Side-chain preferences at a nanobody interface with a Halomonas DUF995 protein

A glutamate set among aromatic side chains distinguishes the site where a nanobody is modelled on this target, a DUF995 domain-containing protein from Halomonas. All structures and binding changes described here are computed, not measured.

Target sequence: MRVQVSSITGICLAAALSTLSASTFADTDTNDERLSGEEIRELVWGNQVQGEMAGGEAYSEVYLPDGEIVGDGYSGEATIVDDTMCFDYGGEEIDCYGVRRNSEGDIEWIKDDEVAGFGTISDAP

Starting nanobody: QLQLVESGGGLVQAGGSMRLSCAASRNITNYNMGWHRQAPGKQRELVAKISGGSTNYADSVKGRFTISRDNTKNTVYLQMNSLKVEDTAVYYCAAWAAKSINYYWGQGTQVTVSS

This is the structural model for those sequences.
Amino acid sequence: MRVQVSSITGICLAAALSTLSASTFADTDTNDERLSGEEIRELVWGNQVQGEMAGGEAYSEVYLPDGEIVGDGYSGEATIVDDTMCFDYGGEEIDCYGVRRNSEGDIEWIKDDEVAGFGTISDAP
Amino acid sequence: QLQLVESGGGLVQAGGSMRLSCAASRNITNYNMGWHRQAPGKQRELVAKISGGSTNYADSVKGRFTISRDNTKNTVYLQMNSLKVEDTAVYYCAAWAAKSINYYWGQGTQVTVSS
Repeated sequence: MRVQVSSITGICLAAALSTLSASTFADTDTNDERLSGEEIRELVWGNQVQGEMAGGEAYSEVYLPDGEIVGDGYSGEATIVDDTMCFDYGGEEIDCYGVRRNSEGDIEWIKDDEVAGFGTISDAP
Repeated sequence: QLQLVESGGGLVQAGGSMRLSCAASRNITNYNMGWHRQAPGKQRELVAKISGGSTNYADSVKGRFTISRDNTKNTVYLQMNSLKVEDTAVYYCAAWAAKSINYYWGQGTQVTVSS
């Protein structure tokens, strides 16, 4: 956040104090509804996501608390890198996606500013 | 890096059968595997896929084609029965990890069905 940086410095501290708490709720249409890495971990780890990738490939995965991905006949490891969730299924490449929730509460997987897939989240069995 | 090599293509008469094989350079247990085909002047289309224990087929081949895999041999097969002239195409083996939008492709093998 670089608001008022060029001049500020000290005094903005007092103003920041009173507005900081309020600014966390001044949500009138923020620029990007993507979750932070911490929010992704809180939402996804320990839960199940079932959905479809943009090419039409269905999936159902459980994300264990230790980061293990449990799929149907396969496994992998999930990690958080910055504000993305990364999926390692034992290949040479690791795919990383941003995460956004839509108005129905579903998860959208974001790559290169495009929706790459979606999923419905539920409690792990 | 995963490499895929198809074999088994060739010329066959309509009504005949043919089996394609796809050998992978490493273990395929954690991959979805599929067969796609591309006829002259057409876009590549999915023909069959196998994900874990589940299989799916394009409507045009249901009941005639069977995909299978042998993870101990790192090989995927496509058994094609009751072949039609419309099945003429280059057939490609594909592999992709769950949730990946990146596919590994073989070089393709030509299947030509003559009437």

Numbering is sequential along each chain and follows no antibody scheme. The glutamate is target Glu61, and it faces the binder's CDR3. Each mutant is made from, and compared with, the best design so far, called the incumbent.

(1) The first mutant has tyrosine in place of Lys99. This CDR3 lysine forms a salt bridge with target Glu61, lies against Met53, Phe87, Tyr89 and Trp109, and hydrogen-bonds to Tyr63 and, through its backbone, Tyr97. The mutant is predicted to bind worse. It cannot be placed reliably, plausibly because a neutral ring cannot replace the charge pair.

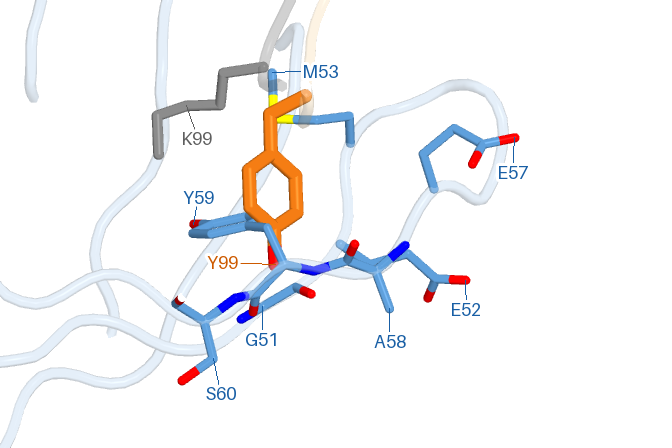
Tyrosine (orange) in place of Lys99 (gray), overlaid on the earlier pose near target Met53, Glu57 and Tyr59 (blue). Only one of the repeated predictions is pictured each time, with dashes for its possible hydrogen bonds; only those that persist from model to model count as bonds in the text.

(2) In CDR1, leucine stands in place of Thr29, which only grazes target Gly73 and Tyr74. Predicted binding is about the same, and threonine stays. Leucine finds no lasting contact, suggesting a peripheral position.

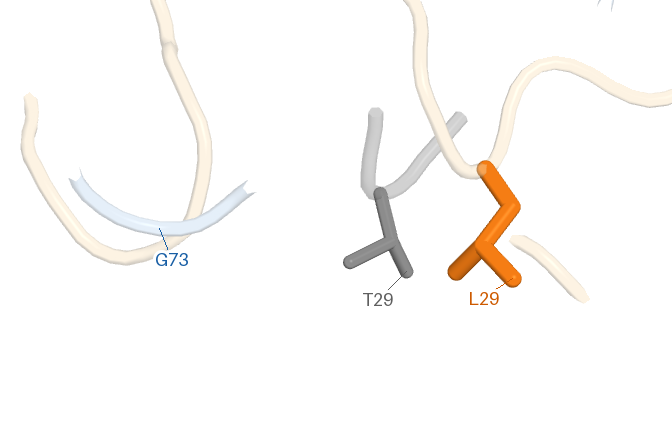
Leucine in place of Thr29, beside target Gly73.

(3) Histidine goes in place of Ser100, a CDR3 residue hydrogen-bonded to target Asp95. This mutant is predicted to bind worse. Its placement is uncertain, but the ring may be too large for a spot that accommodates a hydroxyl.

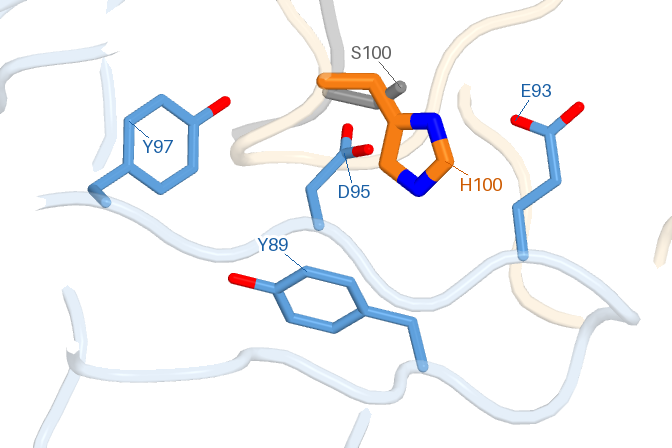
Histidine in place of Ser100, with target Glu93, Asp95 and Tyr97.

(4) Phenylalanine is tried in place of Thr29, at the fringe of target Gly73 and Tyr74. The mutant is predicted to bind about as well as the incumbent, which stands. Like leucine, the ring gains no stable partner, so hydrophobic bulk here appears to go unused.

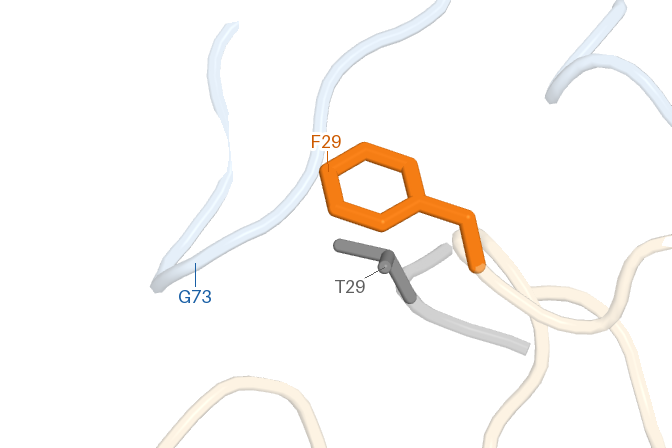
Phenylalanine in place of Thr29, beside target Gly73.

(5) Two changes come together: aspartate in place of Asn30 and methionine in place of Ala98. Asn30, in CDR1, rests on target Tyr74 and hydrogen-bonds to the backbone of Ser75 and Tyr89, while Ala98, in CDR3, touches both tyrosines. The mutant is predicted to bind worse and has no dependable pose. A lost hydrogen-bond donor, added charge or added bulk could each be responsible.

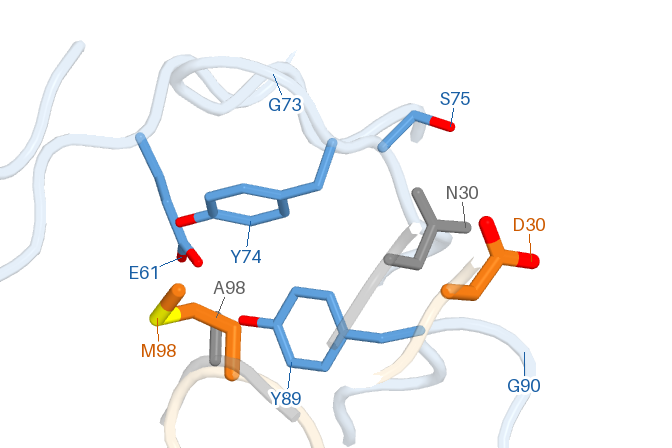
Aspartate in place of Asn30 and methionine in place of Ala98, with target Glu61, Tyr74, Ser75 and Tyr89.

(6) Leucine in place of Asn30 removes the amide that meets target Tyr74 and the backbone of Ser75 and Tyr89. Predicted binding is worse, with no clear binding mode. Leucine is similar in size but its side chain cannot hydrogen-bond, which suggests that the polar contacts matter.

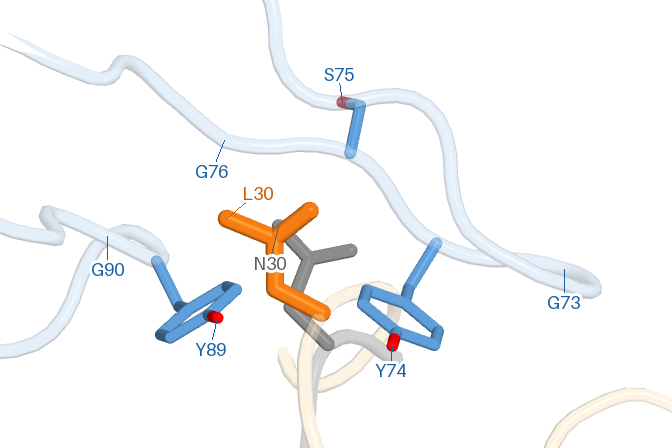
Leucine in place of Asn30, with target Tyr74, Ser75 and Tyr89.

(7) This mutant has leucine in place of Ala97, whose methyl group in CDR3 touches target Tyr89. It is predicted to bind better and becomes the incumbent. Leucine keeps that partner, probably covering more of the ring, and binder Lys99 gains contact with target Tyr59.

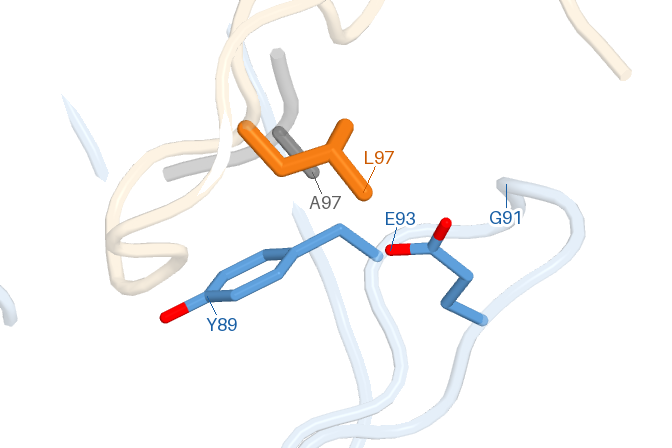
Leucine in place of Ala97, with target Tyr89, Gly91 and Glu93.

(8) Tryptophan goes in place of Lys99, which pairs with target Glu61 amid aromatic residues that now include Tyr59. The mutant is predicted to bind far worse, and no trustworthy pose emerges. As with tyrosine, a rigid ring seems a poor substitute for a slender chain with a charged tip.

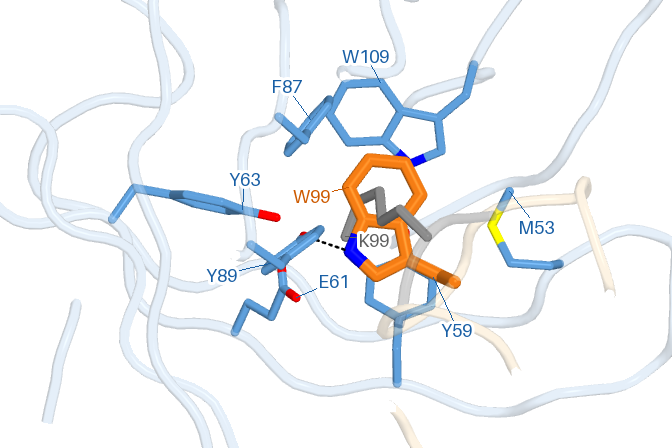
Tryptophan in place of Lys99, with target Tyr59, Glu61, Phe87 and Trp109.

(9) Tyrosine is put in place of Ser100, which in this incumbent only brushes target Glu93, Asp95 and Tyr97. Predicted binding is far worse. The complex is too uncertain to inspect, although crowding would also fit the histidine result.

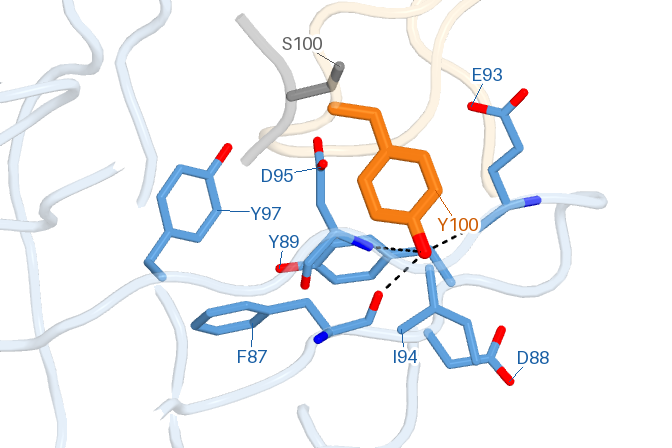
Tyrosine in place of Ser100, with target Tyr89, Glu93, Asp95 and Tyr97.

(10) Leucine in place of Ile101 alters a CDR3 side chain that scarcely reaches target Tyr97 and Ala116. The mutant is predicted to bind better, and the change is carried forward. Leucine settles against target Ala116, perhaps because branching farther from the backbone improves its reach.

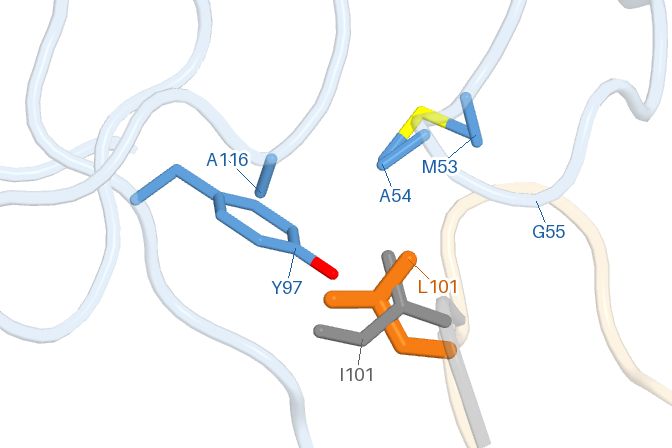
Leucine in place of Ile101, with target Met53, Tyr97 and Ala116.

(11) Isoleucine stands in place of Leu97, which leans on target Tyr89. This mutant is predicted to bind far worse and lacks a credible pose. Since the residues are isomers, shape is the likely cause: a branch next to the backbone, absent from both alanine and leucine, may strain the loop.

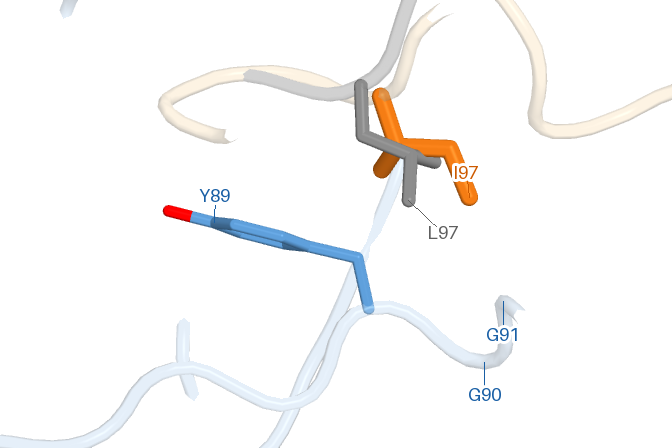
Isoleucine in place of Leu97, with target Tyr89, Gly90 and Gly91.

(12) Histidine in place of Ser100 is now tried alongside binder Leu97 and Leu101, where the serine lightly touches target Asp95 and Tyr97. Again the mutant is predicted to bind worse. The ring lies against target Glu93 and Asp95, contacts that apparently do not repay the cost of accommodating it.

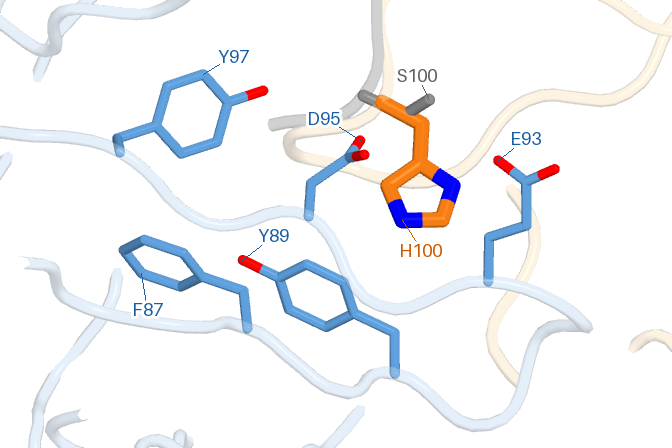
Histidine in place of Ser100, with target Tyr89, Glu93 and Asp95.

(13) Arginine goes in place of Ala98, which sits against target Tyr74 and Tyr89. Predicted binding is worse. Arginine keeps both contacts and hydrogen-bonds to target Tyr74 and the Ala58 backbone, while binder Ser100 gains a hydrogen bond to target Glu93. These contacts do not explain the decline, though confining a long side chain may be costly.

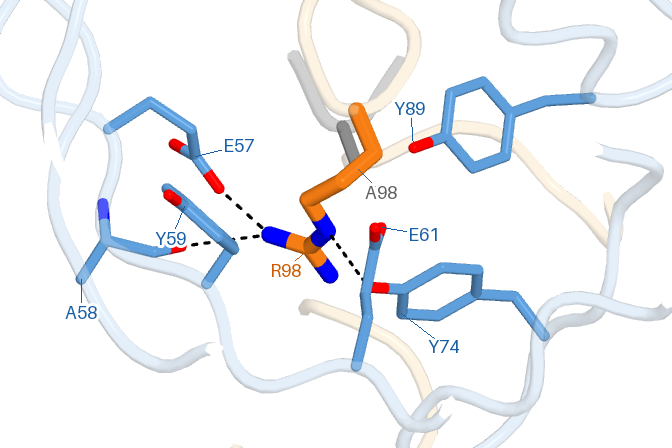
Arginine in place of Ala98, with target Ala58, Tyr74 and Tyr89.

(14) Glycine in place of Ala98 removes the methyl group that meets target Tyr74 and Tyr89. Predicted to bind better, this mutant becomes the incumbent. Glycine makes little contact itself, but binder Lys99 now presses against target Glu61 and hydrogen-bonds to Tyr89, and binder Leu101 reaches target Ala54. Binder Asn30 loses its hold on target Tyr74 and Ser75, and binder Gln1 its backbone hydrogen bond to target Glu92. A smaller, more flexible residue may let the neighbouring lysine seat more closely.

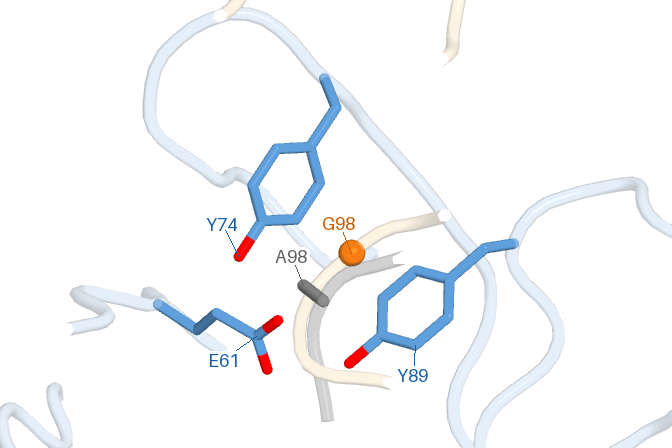
Glycine in place of Ala98, with target Glu61, Tyr74 and Tyr89.

(15) Tryptophan is put in place of Gly98, which skims target Glu61, Tyr74 and Tyr89. The mutant is predicted to bind far worse. The indole meets target Tyr59, Tyr74 and Tyr89, and the nanobody shifts. Binder Gln1 and Asn30 recover their contacts, but Lys99 loses those it had just gained, and Ser54 loses a hydrogen bond to target Asp72. Bulk here probably displaces the loop.

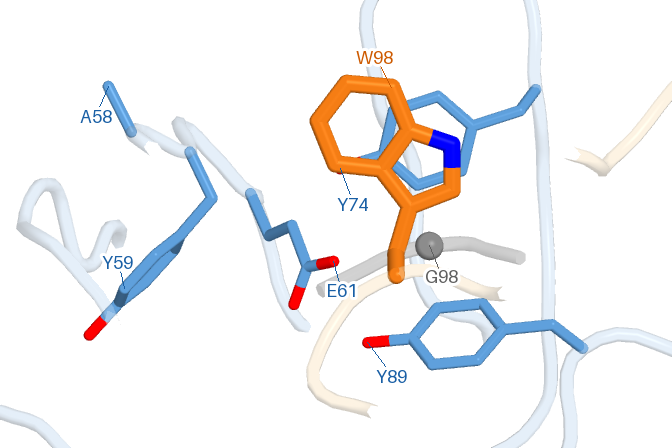
Tryptophan in place of Gly98, with target Tyr59, Tyr74 and Tyr89.

(16) Valine stands in place of Ser100, which in this incumbent hydrogen-bonds to target Asp95. Predicted binding is worse. Valine touches target Asp95 and Tyr97 without that bond, and binder Leu101 trades target Ala116 for Glu57. Together with histidine and tyrosine, it points to a preference for a small polar residue.

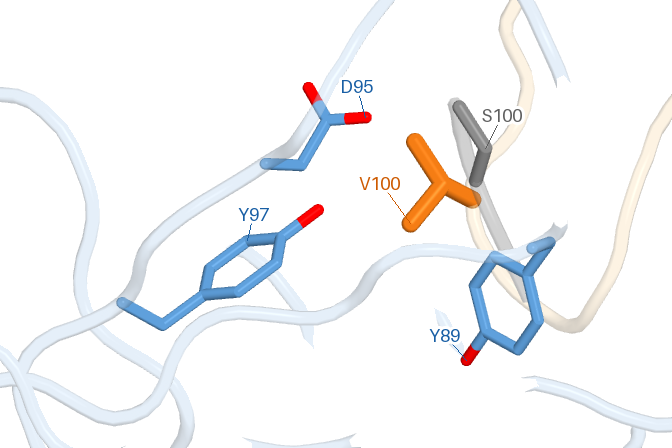
Valine in place of Ser100, with target Tyr89, Asp95 and Tyr97.

(17) This mutant combines isoleucine in place of Asn32 with lysine in place of Asn102. Asn32, in CDR1, hardly reaches target Tyr74, and Asn102, in CDR3, hydrogen-bonds to target Asp95. The mutant is predicted to bind better, and both changes are kept. Isoleucine rests on target Tyr74, and the new lysine forms a salt bridge with target Glu93. Binder Asn30 again engages target Tyr74 and the backbone of Ser75 and Tyr89. Binder Lys99 gives up its side-chain hydrogen bond to target Tyr89, and binder Leu101 leaves target Ala54 and Ala116. Better packing and charge pairing may both help, but neither change is tested alone.

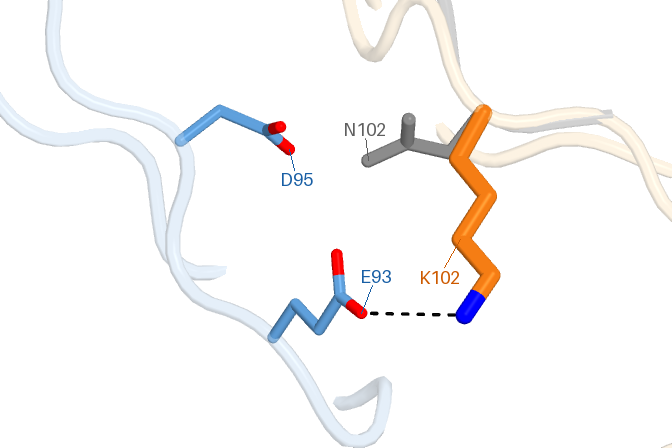
Lysine in place of Asn102, with target Glu93 and Asp95.

The best design overall carries Ile32, Leu97, Gly98, Leu101 and Lys102. It is predicted to bind far better than the starting nanobody, and its interface is modelled with confidence.

Final nanobody: QLQLVESGGGLVQAGGSMRLSCAASRNITNYIMGWHRQAPGKQRELVAKISGGSTNYADSVKGRFTISRDNTKNTVYLQMNSLKVEDTAVYYCAAWLGKSLKYYWGQGTQVTVSS

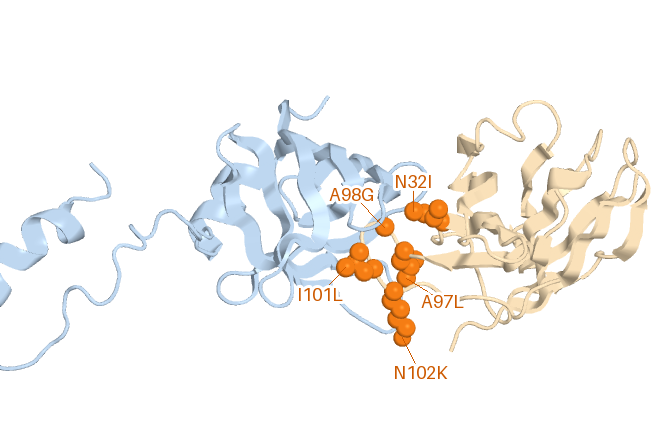
The final complex, with the target pale blue, the binder pale orange and the changed side chains as orange spheres.

The predictions favor a binder centred on Lys99, whose hydrocarbon chain suits the target's aromatic cluster and whose charge pairs with target Glu61. Around it they favor leucine at binder position 97 against target Tyr89, glycine at 98, serine at 100 beside target Asp95, and leucine at 101, which ends up on target Met53. In CDR1, Asn30 supplies hydrogen bonds to the target backbone. Hydrophobic Ile32 and cationic Lys102 are supported as a pair.

Other contacts are present but untested: binder Arg26 and Lys49 form salt bridges with target Glu92 and Glu57 respectively, binder Trp96 lies against that same Glu57, and binder Ser51 and Ser54 hydrogen-bond to target Asp72.

On the binder, the predictions disfavor aromatic rings at 99, larger side chains at 98 or 100, isoleucine at 97 and loss of the amide at 30, while hydrophobic bulk at 29 brings no expected gain.